Target, a MoaD/ThiS family protein from Ilumatobacteraceae (possibly one domain of it): MAQVTFAKALQRHVDCPPATIEADTLRGVFDGYFAQFPAARTYVLDEHGAVRRHIAVFVAGELIADRGGLADGVDADDDVHVFQALSGGAT

Starting binder, a 117-residue nanobody (VHH): QVQLQESGGGLVQPGGSLRLSCAASGSIVEFALRGWYRQAPGKQRELVAAIFAVGLLLYADSVKGRFTISRDNAKNTVYLQMNSLKPEDTAVYYCTAVAKGTRERYWGQGTQVTVSS

A model of the two together, with the target as the first chain:
Amino acid sequence: MAQVTFAKALQRHVDCPPATIEADTLRGVFDGYFAQFPAARTYVLDEHGAVRRHIAVFVAGELIADRGGLADGVDADDDVHVFQALSGGAT
Amino acid sequence: QVQLQESGGGLVQPGGSLRLSCAASGSIVEFALRGWYRQAPGKQRELVAAIFAVGLLLYADSVKGRFTISRDNAKNTVYLQMNSLKPEDTAVYYCTAVAKGTRERYWGQGTQVTVSS
Repeated sequence: MAQVTFAKALQRHVDCPPATIEADTLRGVFDGYFAQFPAARTYVLDEHGAVRRHIAVFVAGELIADRGGLADGVDADDDVHVFQALSGGAT
Repeated sequence: QVQLQESGGGLVQPGGSLRLSCAASGSIVEFALRGWYRQAPGKQRELVAAIFAVGLLLYADSVKGRFTISRDNAKNTVYLQMNSLKPEDTAVYYCTAVAKGTRERYWGQGTQVTVSS
């Protein structure tokens, strides 16, 4: 099962606690996560279901390749981390 | 076959500080993620802090502002500076790393941190 964790900056605005989701793709992970925590969906995804420009998503420590389709594979025990992309923060 | 070795745990009074170290040895691989988890008796293992290869940092809410994760790539070592320690920080702390590409996860054996007056 994949563990989903949001950066604290996102947690200040919406209920998005850590959770464990069983799925094989990032799309499946987010579908399962937002079923439990629906308020977080619009902070992460746009109206087309794509990851918003100011959101960074990592699977197993690596930035996802498919922001629109969310087809990135997720293995058992992979981490899914969700950040706000902050100017001047990381590199 | 990578080995992770924690050090720096121990007994400390509330309000005190500890610095944990996690040295990686063995076959050298590039890590996508390094971090610290902790497990208190009767509780599930929880994320404490993580540092990504690109430099992004992640902290659990319970430790933000008190703990700082950092790294020294020349020593292949990750640190957790723990300040303003509280009794609820008492746990076994495990370092972890995830290899780029393969997603293989490595765990250390754990180091005990006890915060008690």

The site lay across the target's strands, around F58, H81 and F83, and extended to the A60–L63 loop, an acidic patch at D75–D79 and the helical residue K8. Residues are numbered sequentially along each chain, not by an antibody scheme. All structures and outcomes here were computed, and none was measured in an experiment.

At the start, the binder's CDR2 residues F52, V54, L56 and L58 covered the strands, and its CDR1 residue A32 rested on target G61. In CDR3, V98 met target A60, while R103 and R105 formed salt bridges with the acidic patch. Framework residues D61 and K64 lay against target K8. Each step mutated the template, the best design up to that point, and was compared with it.

## Step 1: G101T

G101T, in CDR3, weakened the modelled interaction. The glycine had only grazed target E62, and with threonine the binder could not be placed with confidence. Glycine allows backbone angles that other residues resist, so it may have mattered more for loop shape than for contact. The template was unchanged.

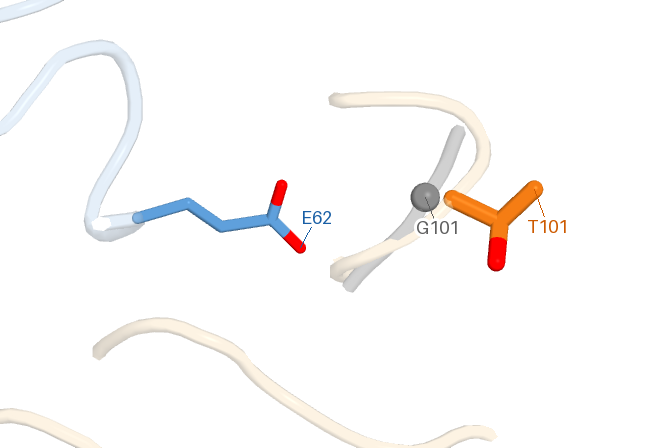
Binder mutation G101T near target E62, with the old side chain in gray, the new one in orange and target residues in blue. Dashes in these pictures mark polar contacts in a single prediction; some don't hold up in repeat predictions, and the text doesn't count them.

## Step 2: G101V

With G101V, the modelled interaction became much weaker. The light touch on target E62 gave way to an uncertain binding position. Valine branches close to the backbone, as threonine does, and either could have strained or crowded the loop. The template kept its glycine.

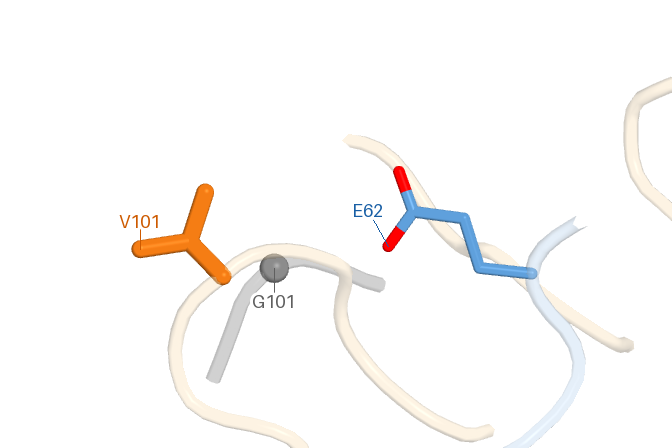
Binder mutation G101V beside target E62.

## Step 3: L56I and G101D

L56I and G101D together made the modelled interaction far weaker and were dropped. In CDR2, L56 had lain against target F58, F83 and A90, but the variant had no dependable placement. Aspartate brought a negative charge near target E62, a plausible liability, though its effect could not be separated from the isoleucine's.

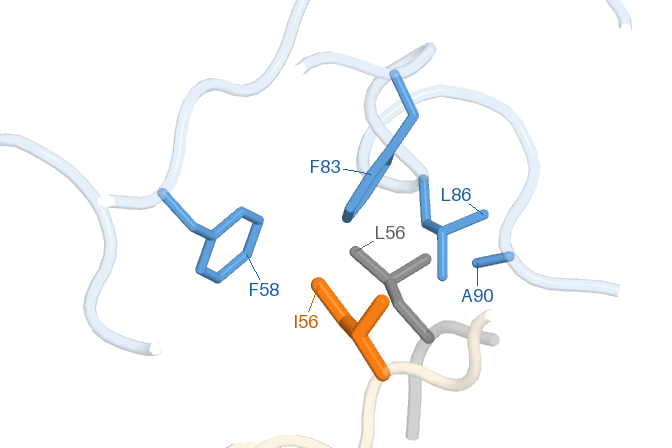
Binder mutation L56I with target F58, F83, L86 and A90.

## Step 4: L56F

L56F left the modelled interaction about the same. Phenylalanine kept the leucine's contacts with target F58 and F83, and reached target A56 and G88 in place of A90. This aromatic surface apparently accepted either large hydrophobic side chain. The template retained L56.

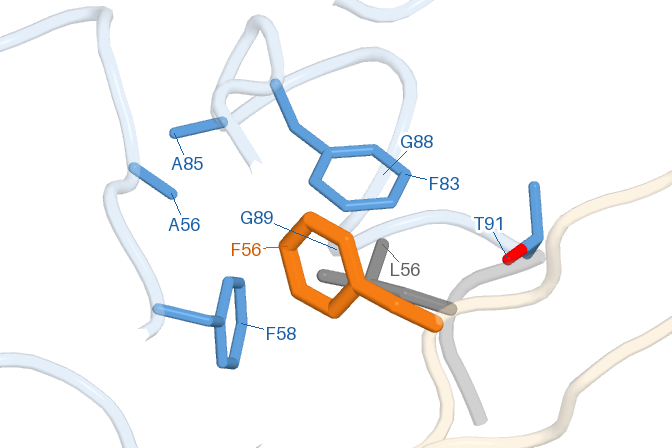
Binder mutation L56F with target A56, F58, F83, A85 and nearby residues.

## Step 5: F52Q and L56F

Combining F52Q with L56F strengthened the modelled interaction, and the pair entered the template. Binder F52 had packed against target F58, G61, H81 and F83. Glutamine stayed against both phenylalanines and added a hydrogen bond to H81. Binder F56 met target A56, F58, F83 and A85, and binder L33 gained contacts with target D79 and H81.

Since L56F alone had been neutral, the gain probably came from the glutamine, at least alongside F56. Its carbon chain can lie against rings while its amide pairs with histidine.

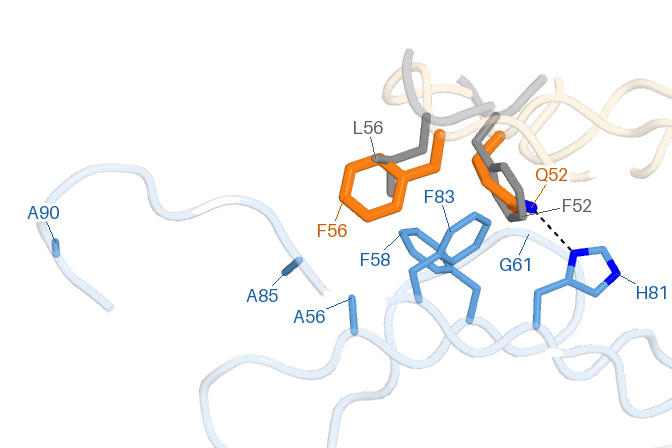
Binder mutations L56F and F52Q with target F58, H81, F83 and nearby residues.

## Step 6: L33F and F56G

The modelled interaction weakened with L33F and F56G, so neither was kept. In CDR1, F33 added target A60 and G61 to the leucine's contacts with D79 and H81. Glycine at binder position 56, however, gave up the ring's packing and only brushed target F83, while binder L58 lost target T5. Uncovering the aromatic surface was a likely cost, though neither mutation was tried alone.

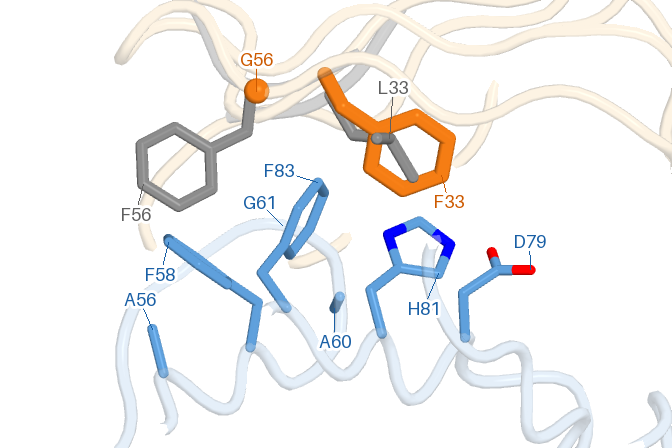
Binder mutations L33F and F56G with target F58, D79, H81, F83 and nearby residues.

## Step 7: A32K and G101Y

A32K with G101Y gave a much weaker modelled interaction, and the template stood. Binder A32 had rested on target G61, and in this template the backbone of G101 hydrogen-bonded to target E62. No reliable arrangement emerged for the variant. Lysine might seem a good partner for E62, but both mutations put large side chains where the loops may have had little room.

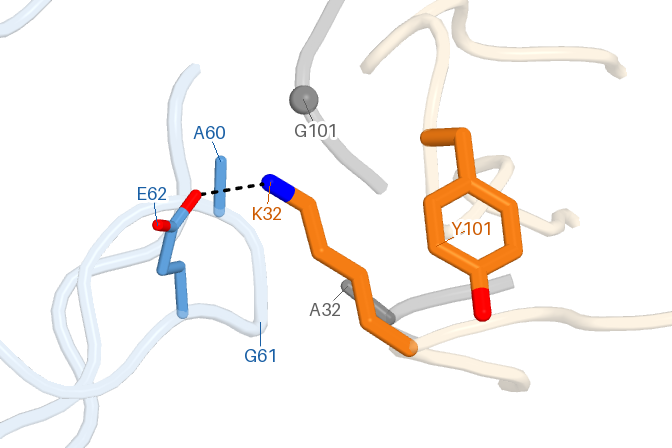
Binder mutations A32K and G101Y near target A60, G61 and E62.

## Step 8: A32L and A99P

After A32L and A99P, the modelled interaction was sharply weaker. Binder A32 had touched target G61, whereas A99 had no consistent partner, and the variant's position was unresolved. Leucine could have crowded the target's loop, or proline could have distorted CDR3. Both were discarded.

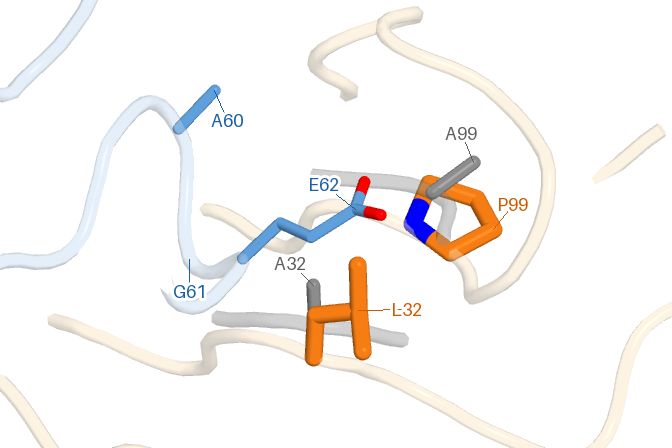
Binder mutations A32L and A99P near target A60, G61 and E62.

## Step 9: A32S and V54I

A32S and V54I made the modelled interaction stronger, and both were carried forward. Where alanine had rested on target G61, serine hydrogen-bonded to the backbone of A60 and packed against E62. Isoleucine kept the valine's contact with target F58 and extended to L63. Binder L33 and Q52 gained packing on target G61, and Q52 on H81, although binder G101 lost its hydrogen bond to target E62.

Each small addition suited its surroundings: a hydroxyl beside exposed backbone, and an extra carbon beside a leucine. Their separate shares of the gain were unknown.

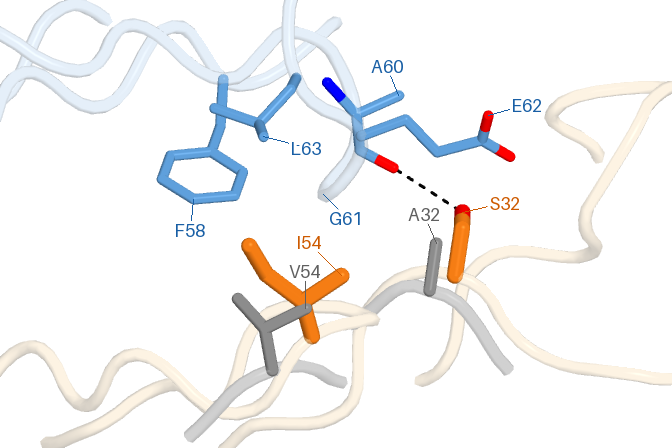
Binder mutations A32S and V54I with target F58, A60, G61, E62 and L63.

## Step 10: Q52F and F56I

Q52F paired with F56I greatly weakened the modelled interaction, leaving the template as it was. Binder Q52 and F56 had both covered target F58 and F83, and the variant could not be positioned reliably. Phenylalanine could not supply the glutamine's hydrogen bond to target H81. Earlier designs had accommodated F52, however, so the isoleucine's branched shape may also have contributed.

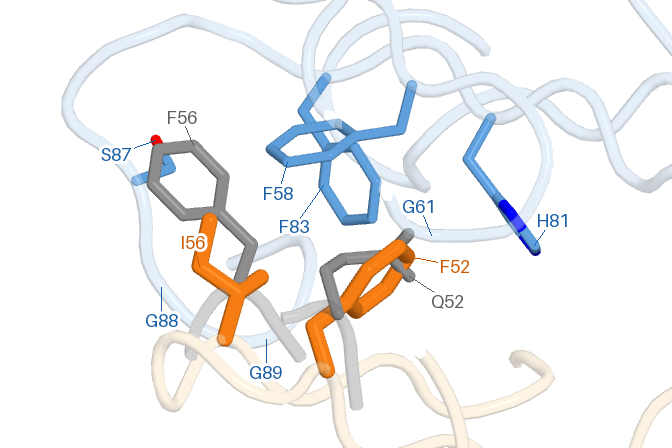
Binder mutations Q52F and F56I with target F58, G61, H81, F83 and nearby residues.

## Step 11: Q52N and L58D

The modelled interaction fell steeply with Q52N and L58D, and neither was adopted. Binder L58 had packed against target T5, A7, H81 and F83, and no convincing complex was predicted for the variant. Aspartate placed a charge on a largely nonpolar surface, while asparagine, one carbon shorter than glutamine, may have fallen short of target H81.

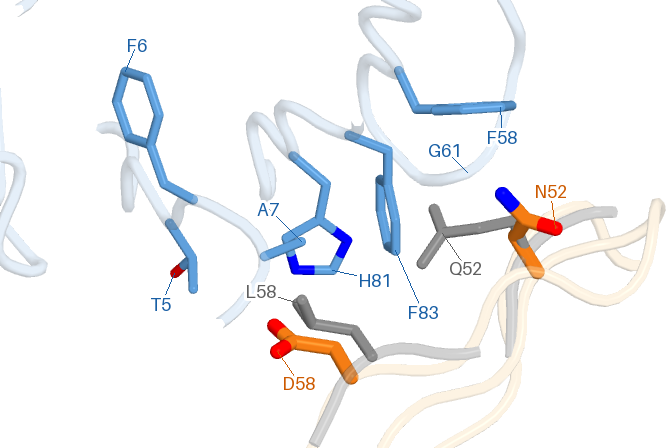
Binder mutations L58D and Q52N with target T5, A7, F58, H81, F83 and nearby residues.

## Step 12: L57V and L58A

L57V and L58A produced a far weaker modelled interaction and were set aside. Binder L57 had only skimmed target F83, whereas L58 had spanned the surface from target T5 to F83. The variant's placement was uncertain. Losing the leucine's coverage at 58 seemed the likelier cause, but the valine was not tested separately.

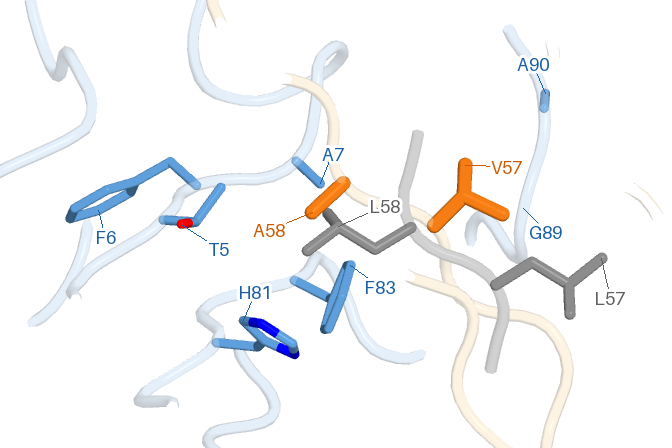
Binder mutations L58A and L57V with target T5, A7, H81, F83 and nearby residues.

## Step 13: L57A

With L57A alone, the modelled interaction grew stronger, and the alanine joined the template. Like the leucine, it made only slight contact with target F83, and it also grazed T91. Binder L33 gained target A60, while binder R105 lost a hydrogen bond to the backbone of target D77. These small shifts did not clearly explain the gain.

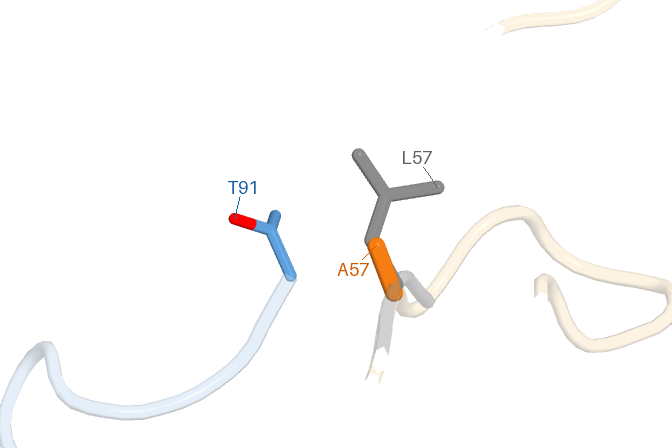
Binder mutation L57A near target T91.

## Step 14: L33M and R105E

L33M with R105E left the modelled interaction much weaker, and the template held. Binder L33 had packed against target A60, G61, D79 and H81, and R105 had formed a salt bridge with D79. The variant found no clear position. Glutamate probably turned that attraction into repulsion, while the part played by the more flexible methionine was unknown.

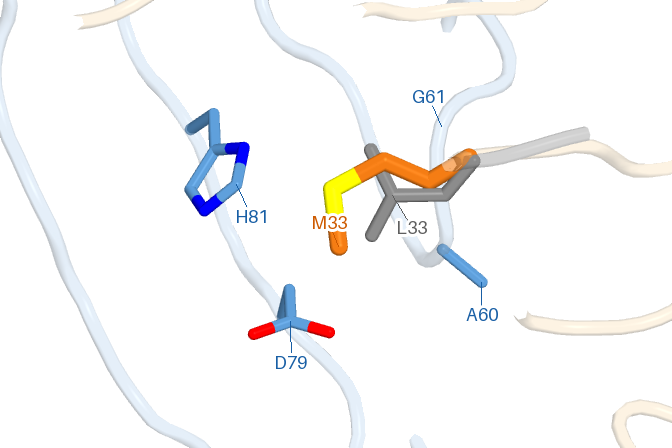
Binder mutation L33M with target A60, G61, D79 and H81, the variant overlaid on the earlier design's pose.

## Step 15: G101N and R103H

G101N and R103H weakened the modelled interaction greatly and were not retained. Binder R103 had packed on target A60 and D78, hydrogen-bonded to the backbone of G73 and formed a salt bridge with D78. The binder shifted, neither new residue held a consistent contact, and binder I54 lost target L63. Histidine, shorter and mostly uncharged, was probably a poor stand-in for arginine, but replacing G101 had already proved costly by itself.

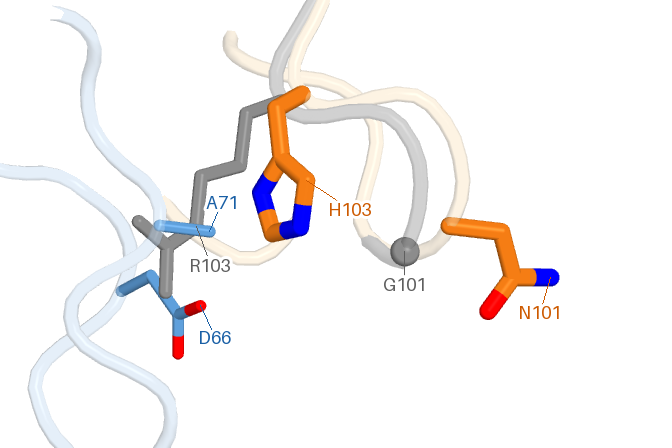
Binder mutations R103H and G101N with target D66 and A71, the old binder overlaid on the new pose.

## Step 16: S32N and Q52I

A far weaker modelled interaction followed S32N and Q52I, so the template stayed. Binder S32 had hydrogen-bonded to the backbone of target A60, and Q52 to target H81. The variant could not be placed with any certainty. Isoleucine has no polar group to offer the histidine, and asparagine may have been too bulky for the serine's place.

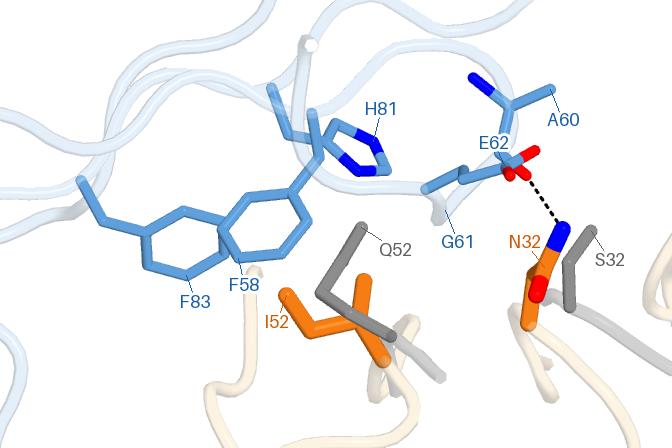
Binder mutations Q52I and S32N with target F58, A60, E62, H81 and nearby residues.

## Step 17: S32M and R105L

S32M plus R105L made the modelled interaction much weaker, and both were rejected. The variant lacked a trustworthy pose. Its nonpolar side chains could reproduce neither the serine's hydrogen bond to target A60 nor the arginine's salt bridge with target D79, and either loss could have mattered.

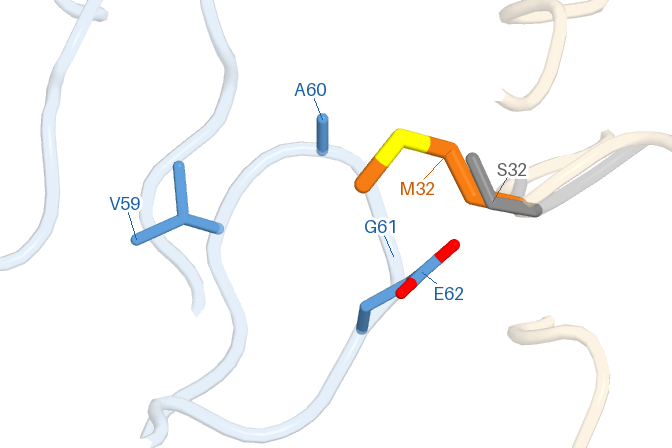
Binder mutation S32M with target V59, A60, G61 and E62, the variant overlaid on the earlier design's pose.

## Step 18: A53L and V98F

With A53L and V98F, the modelled interaction weakened sharply, and the template was unchanged. Binder A53 had shared a backbone-to-backbone hydrogen bond with target G61, and V98 had lightly touched target A60. How the variant would sit was unclear. Added bulk at either position may have held the binder away from this loop.

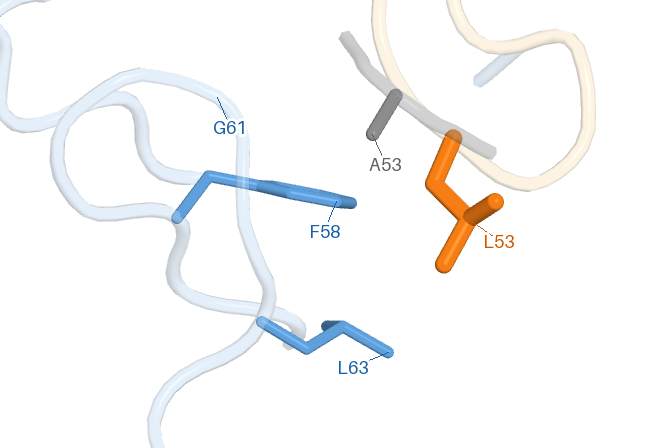
Binder mutation A53L with target F58, G61 and L63, the variant overlaid on the earlier design's pose.

## The resulting design

The best design came from step 13 and carried A32S, F52Q, V54I, L56F and L57A. Its modelled interaction was far stronger than the starting binder's, and its interface was predicted with moderate confidence.

Final sequence: QVQLQESGGGLVQPGGSLRLSCAASGSIVEFSLRGWYRQAPGKQRELVAAIQAIGFALYADSVKGRFTISRDNAKNTVYLQMNSLKPEDTAVYYCTAVAKGTRERYWGQGTQVTVSS

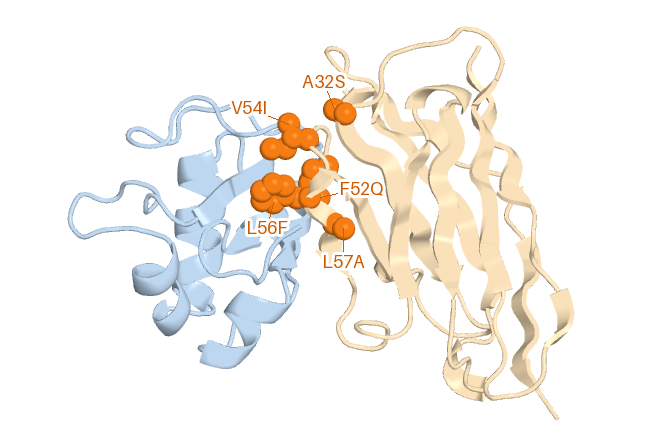
The whole final complex, with the target in pale blue, the binder in pale orange and side chains that differ from the start as orange spheres.

## What the target favored

Over target F58, H81 and F83, the predictions favored hydrophobic cover with one well-placed polar group. Binder I54, F56 and L58 supplied the cover, with leucine about as good as phenylalanine at 56, and Q52 supplied the hydrogen bond to H81. Binder L33 bridged from H81 to the target's A60–G61 loop, and the peripheral position 57 did better with alanine than leucine.

Beside that loop, the favored binder residues were small: S32 and A53 for hydrogen bonds to the target's backbone, and glycine at 101. The acidic patch suited long, positive side chains, with binder R103 on target D78 and R105 on D79. Binder Y37 also hydrogen-bonded to target D79, and binder D61 formed a salt bridge with target K8, though neither position was varied.

The predictions argued most directly against replacing binder G101. They also disfavored bulk at 32 or 53, a tiny side chain at 56, a small or charged one at 58, and the loss of Q52 or either arginine, although those lessons came from paired mutations and were less certain.